# Reshaping a nanobody against an HxlR-type protein

The target was a bacterial HTH hxlR-type domain-containing protein: MTRGDLLDPACPTRRLLDRIGTKWVSMIVKLLAESAGELRFAELRRAARGISQKMLAQTLHGLERDGLVARRVEPSVPPAVHYSLTELGRSLVAPLNVVREWAEANMAAIDSARTHYDQR

The starting binder was a 124-residue nanobody: QVQLVESGGGLVQAGGSLRLSCAASGRTSSIEIMGWFRRAPGKEREFVATIFWKKGTTFYTDSVKGRFTISRDHAKNTVSLQMNSLRPEDTAVYYCAAKDVEIEDLDEAVFDYWGQGTRVTVSA

This is the structural model for those sequences.
């Protein structure tokens, strides 16, 4: 694969879009972008209400693996783990905000269409 | 889905020893980390010791290092805390805690499963 062609089944961009295209990634990136500094795991879980501990851990692992989130282990007692956006991760903020803003602006129209569909 | 039951608390003289035990039941295959926290009268609950279920890696708060030993028994789904050279400052309700994710952050807020607590009183 020498360049990204989304319509090519072998395109690695398809897998990246699957990994970053979840509501949890959008919420976590937003939370980290709005923070003045790093956030701990429990802080992220509290702010991203409704996320399970396993889902949050999986999401953060994937973001770290993709180089979008940095994880810092403070060797305190007990150990503390801090998360922040990398420079690459910060570049994802604006694209995700555009998609989120579109969704928020069009939710009423989408809900209406869904109701109409379900009443058929 | 995971239930924790502590035992082994009681009254002991300073310099003495106690062994706390915590039995896990329910969906125990999901446990990744178990540990002990304690709450002294009038104080906030504080970290004492943890053990990573699979690796066996341990962490201890500084005030108990060298005196307390945490251990696990996979066959019985138990974690134990051997407490030696006890001091009056160790007087507290001791809570067993567990979590089903392997995250190095060991703050109490990341532990979802808790026992009822067992009281340890160390007399001067």

Residues are numbered sequentially along each chain, not by an antibody scheme. All structures and changes in binding came from computation, not experiment.

The site on the target had a helical part, including Phe41, Arg45, Gln53, Lys54 and Ala57, and a strand-and-loop part, including Arg40, Arg71 and Ser76 through Val81. The binder's CDR3 spanned both, while its framework Phe47 and CDR2 Phe59 rested on the target loop carrying Pro78 and Pro79.

Each mutant was built from, and compared with, the best binder so far, called the working design. Swapped residues always belong to the binder, and the residues they touch to the target.

## CDR3 across the helices and the proline loop

The first mutant combined Val101Thr and Glu104Ile. Val101 had packed against target Gln53, Lys54 and Ala57, and Glu104 had formed a salt bridge with Arg71. Predicted affinity was far lower. No reliable pose emerged, but adding polarity to a packed position and removing a charge pair were both plausible costs.

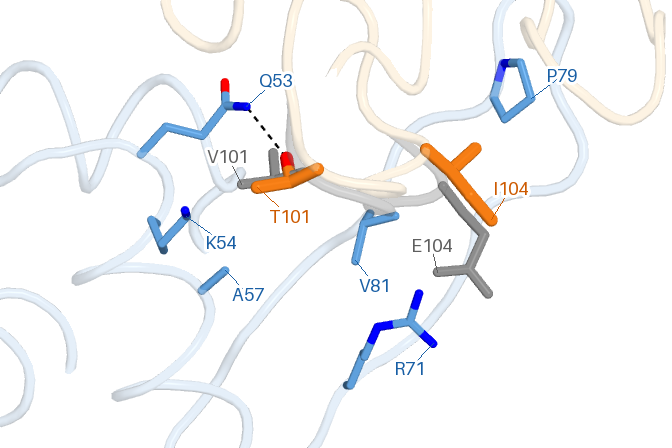
Glu104Ile and Val101Thr are shown with old side chains in gray, new ones in orange, and target residues, including Gln53, Lys54, Ala57 and Arg71, in blue. Only one of the repeated predictions is pictured each time, with dashes for its possible hydrogen bonds; only those that persist from model to model count as bonds in the text.

Val101Asn changed the same helix contact, this time alongside Leu106Trp. Leu106 had lain against target Pro78 and Pro79, sharing a backbone hydrogen bond with the latter. This mutant ranked far lower and could not be placed with confidence. Asparagine may have been too polar, or tryptophan too large for the rigid prolines.

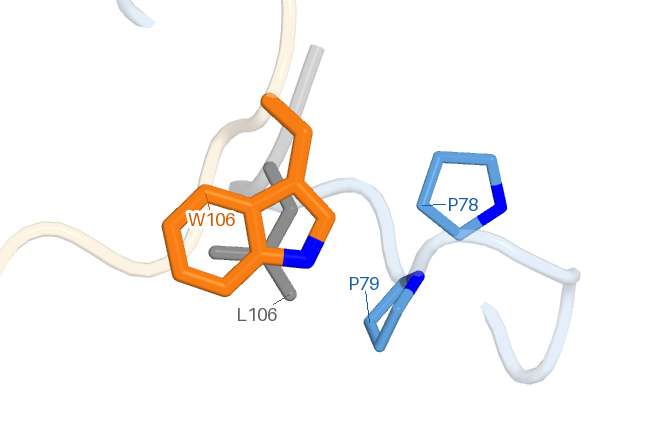
Leu106Trp is shown beside target Pro78 and Pro79.

Leu106Val shortened the side chain facing those prolines, while Asp112Pro replaced a residue that had formed a salt bridge with target Arg45 and a hydrogen bond with Gln53. The pair was predicted to be deleterious, so the starting binder remained the working design. The pose was uncertain, though proline and beta-branched valine both restrict the backbone and might have distorted CDR3.

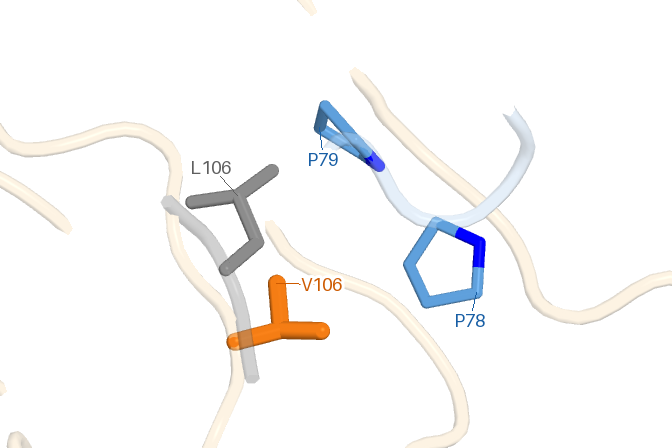
Leu106Val is shown with target Pro78 and Pro79.

Lys99Gln altered a residue that had only grazed target Gln53, and Asp112Leu removed the carboxylate that had engaged Arg45 and Gln53. Predicted affinity was higher, and both swaps entered the working design. Gln99 remained marginal, Leu112 packed against Gln53, and binder Val110 lost its packing on target Ala42. The salt bridge was apparently dispensable, perhaps because exposed charge pairs compete with water, but neither swap could be credited alone.

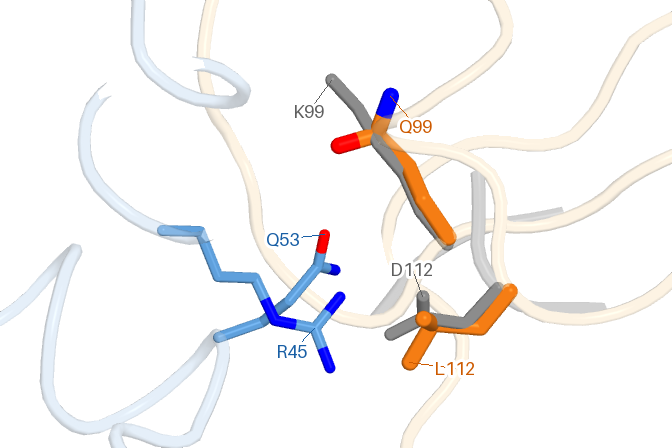
Asp112Leu and Lys99Gln are shown with target Arg45 and Gln53.

Leu106Glu and Leu112Glu put acids where leucines had touched the target's prolines and Gln53, respectively. They were expected to reduce affinity sharply and were discarded. Although no dependable pose was available, the cost of stripping water from carboxylates may have outweighed any attraction to this basic site.

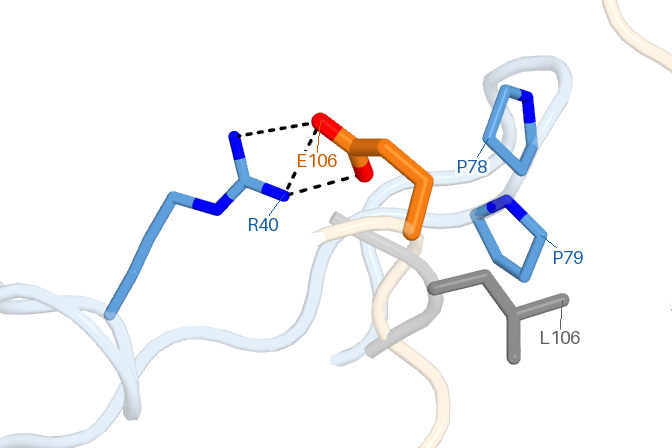
Leu106Glu is shown near target Arg40, Pro78 and Pro79.

## Around target Arg40, Phe41 and Gln53

The next mutant carried Asp107Trp, Val110Tyr and Leu112Ser. Asp107 had brushed target Arg40 and Ala42, Val110 had packed against Phe41 with a backbone hydrogen bond to Gln53, and Leu112 had rested on Gln53. It ranked far below the working design. Its placement was unresolved; crowding by the aromatic rings or loss of leucine packing could have been responsible.

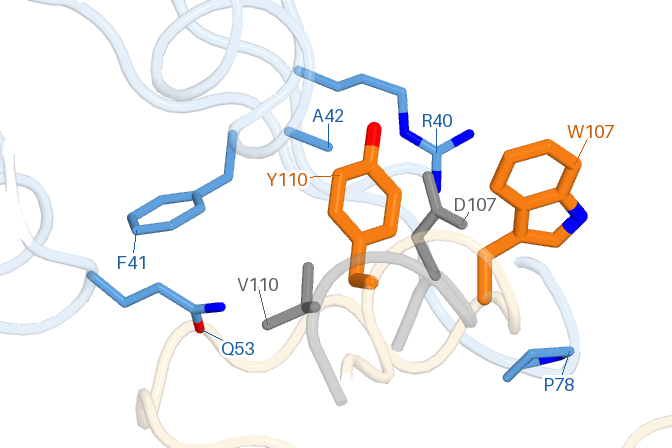
Val110Tyr and Asp107Trp are shown among target Arg40, Phe41, Ala42 and Gln53.

Asp107Trp was then paired with Ala109Trp. Both old residues had made only glancing contacts, Asp107 with target Arg40 and Ala42, and Ala109 with Ala42 and Gln53. The swaps were predicted to impair binding severely and were dropped. No trustworthy pose resulted, but light contact need not mean there is room for tryptophan.

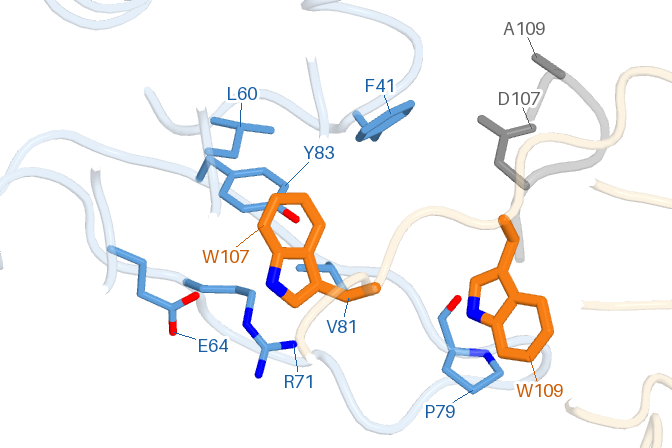
Asp107Trp and Ala109Trp are overlaid on the earlier design's pose, with target Phe41, Arg71, Pro79 and Val81 among the residues drawn.

Asp107Ser and Val110Thr placed small hydroxyl side chains where aspartate had skimmed target Arg40 and Ala42 and valine had met Phe41 and Gln53. This combination was predicted to be beneficial and was carried forward. Ser107 lightly touched Arg40, Pro78 and Pro79, while Thr110 kept the backbone bond to Gln53 without packing on Phe41. Binder Val101 and Leu106 lost their packing on target Ala57 and Pro78, respectively. These contacts did not explain the gain.

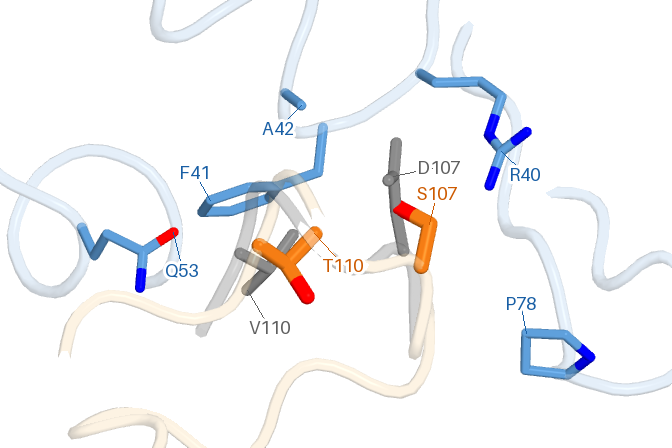
Val110Thr and Asp107Ser are shown with target Arg40, Phe41, Ala42, Gln53 and Pro78.

Ser29Phe in CDR1 and Phe52Arg in CDR2 came together with Ile103Asn in CDR3. Of the old residues, only Ile103 had made steady contact, against target Phe41. The mutant ranked higher and became the working design. Asn103 scarcely reached Phe41, and neither Phe29 nor Arg52 found a steady partner. However, binder Ser107 gained a hydrogen bond to target Arg40, and packing on target Val77 passed from binder Phe47 to Phe59. The nanobody may have settled differently, though the responsible swap was unknown.

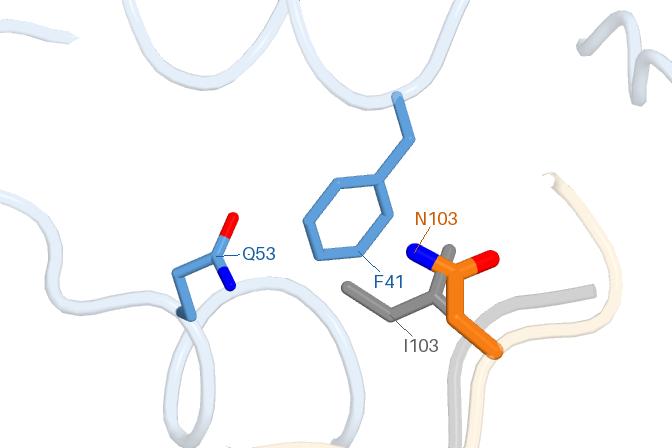
Ile103Asn is shown beside target Phe41 and Gln53.

Gln99Leu accompanied two reversions, Ser107Asp and Thr110Val. Gln99 had grazed target Gln53, Ser107 had bonded to Arg40, and the Thr110 backbone had bonded to Gln53. Predicted affinity was much lower, and the working design stood. Yet Asp107 formed a salt bridge with Arg40, both Gln53 contacts persisted, and binder Leu106 regained target Pro78. The contacts did not account for the loss, although it agreed with the earlier preference for Ser107 and Thr110 together. Leu99 could also have contributed.

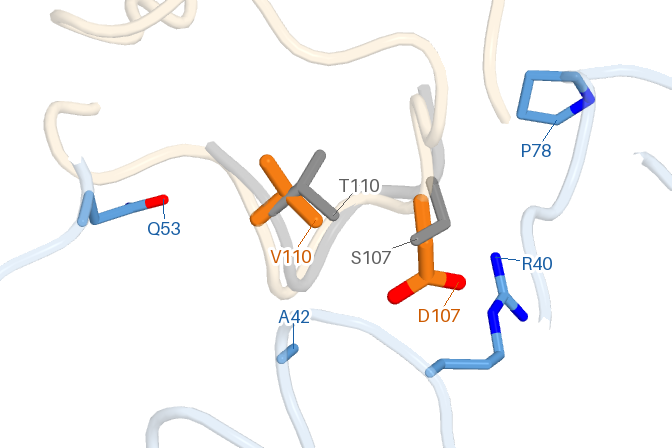
Ser107Asp and Thr110Val are shown with target Arg40, Ala42, Gln53 and Pro78.

## From the helix face to the strands and their loop

Val101Glu and Asn103Asp introduced neighboring acids. In the working design, Val101 had packed against target Gln53, Lys54 and, once more, Ala57, while Asn103 had just reached Phe41. The swaps were predicted to be strongly deleterious and were not kept. The pose was unreliable, but partial burial of charge or repulsion within the already acidic CDR3 offered possible reasons.

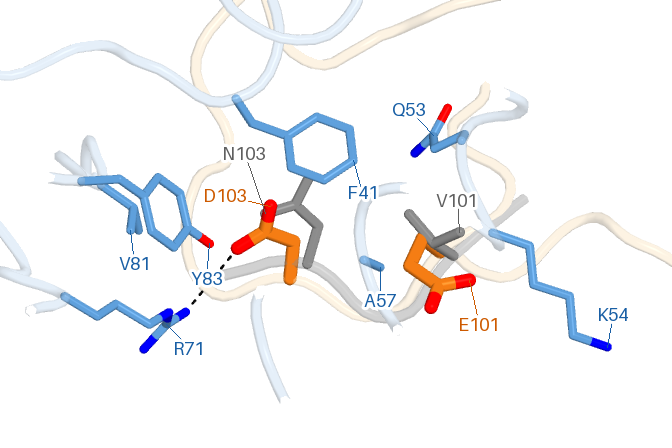
Val101Glu and Asn103Asp are shown near target Phe41, Gln53, Lys54 and Ala57.

Phe59Gly removed a ring that had lain on target Val77 and Pro79, and Leu106Ile reshaped the residue packed and backbone-bonded to Pro79. This mutant ranked far lower, with no convincing placement. Losing the ring probably sacrificed nonpolar contact, and isoleucine's branching may have disturbed the backbone pairing.

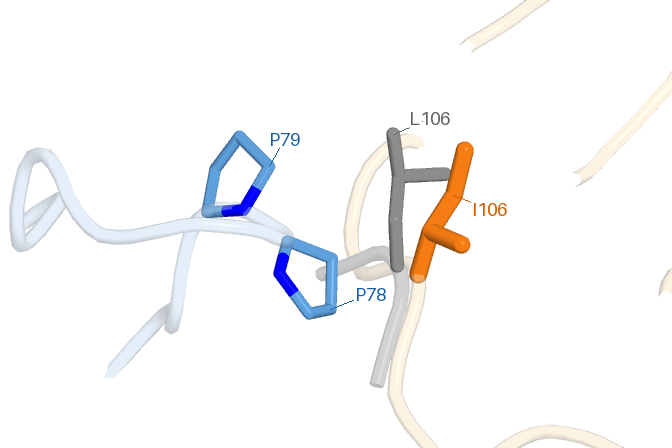
Leu106Ile is shown against target Pro78 and Pro79.

Val101Leu enlarged the side chain facing target Gln53, Lys54 and Ala57. Its companion, Asp105Met, replaced a residue that had paired with Arg40, packed against Ala80 and Val81, and hydrogen-bonded to the Val81 backbone. Together they were expected to reduce affinity greatly and were set aside. The complex could not be modelled confidently, but methionine cannot reproduce aspartate's polar bonds, and leucine may have fitted the helix poorly.

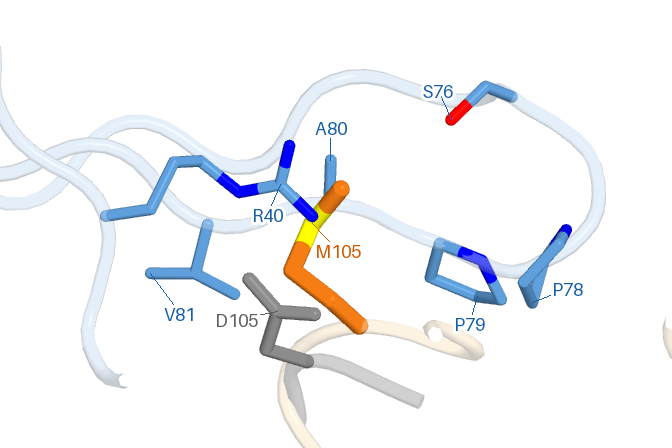
Asp105Met is overlaid on the earlier design's pose, near target Arg40, Ala80 and Val81.

Asp100Asn neutralized a residue that had lightly touched target Gln53, while Ser107Arg replaced a hydrogen-bond partner of Arg40. Predicted affinity was lower, leaving the working design unchanged. Asn100 brushed Gln53 and Lys54. Arg107 packed against Arg40, Pro78 and Ala80 and hydrogen-bonded to Ser76, but repulsion between its positive charge and that of Arg40 may have outweighed those additions.

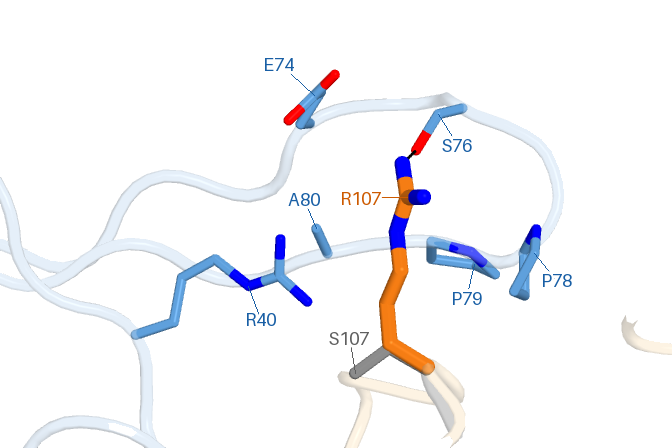
Ser107Arg is shown among target Arg40, Ser76, Pro78 and Ala80.

Glu104Trp and Thr110His replaced the salt-bridge partner of target Arg71 and a residue backbone-bonded to Gln53. They were predicted to impair binding greatly and were not retained. No secure pose was found; the lost charge pair and the added bulk were both possible causes.

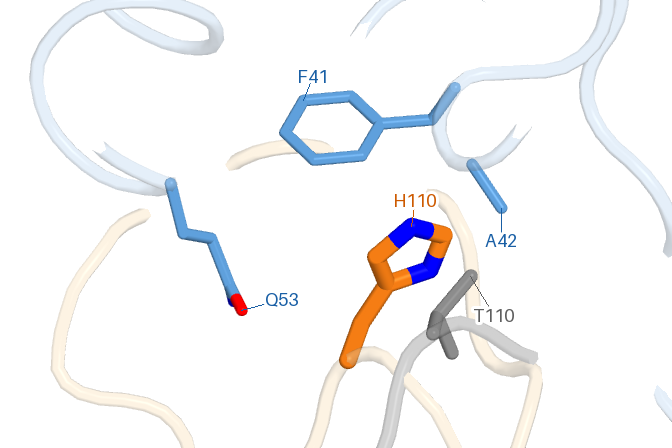
Thr110His is shown with target Phe41, Ala42 and Gln53.

## The interface as a whole

The best design overall carried Ser29Phe, Phe52Arg, Lys99Gln, Ile103Asn, Asp107Ser, Val110Thr and Asp112Leu. It ranked far higher than the starting binder, and its interface was predicted with moderate confidence.

Its sequence was: QVQLVESGGGLVQAGGSLRLSCAASGRTFSIEIMGWFRRAPGKEREFVATIRWKKGTTFYTDSVKGRFTISRDHAKNTVSLQMNSLRPEDTAVYYCAAQDVENEDLSEATFLYWGQGTRVTVSA

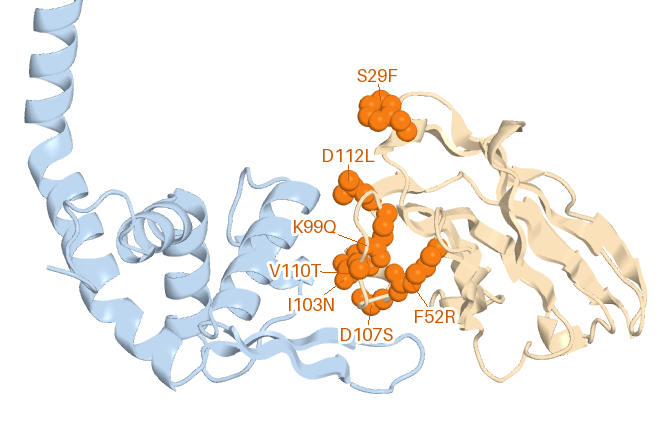
The final complex is shown with the target in pale blue, the binder in pale orange, and side chains that differ from the start as orange spheres.

Against this target, the predictions favored nonpolar packing combined with specifically placed acids. Binder Phe47, Phe59 and Leu106 covered the target's proline loop, while aliphatic Val101 and Leu112 met the helix around target Gln53. Binder Glu104 and Asp105 paired with target Arg71 and Arg40, respectively. Small hydroxyl residues were favored at binder positions 107 and 110, with Ser107 bonding to target Arg40 and the Thr110 backbone to Gln53.

The predictions disfavored mutants that replaced binder Phe59, Val101, Glu104, Asp105 or Leu106, put bulky residues at 107, 109 or 110, or added acids at packing positions. Because every mutant carried more than one swap, these preferences rested on combinations rather than isolated effects.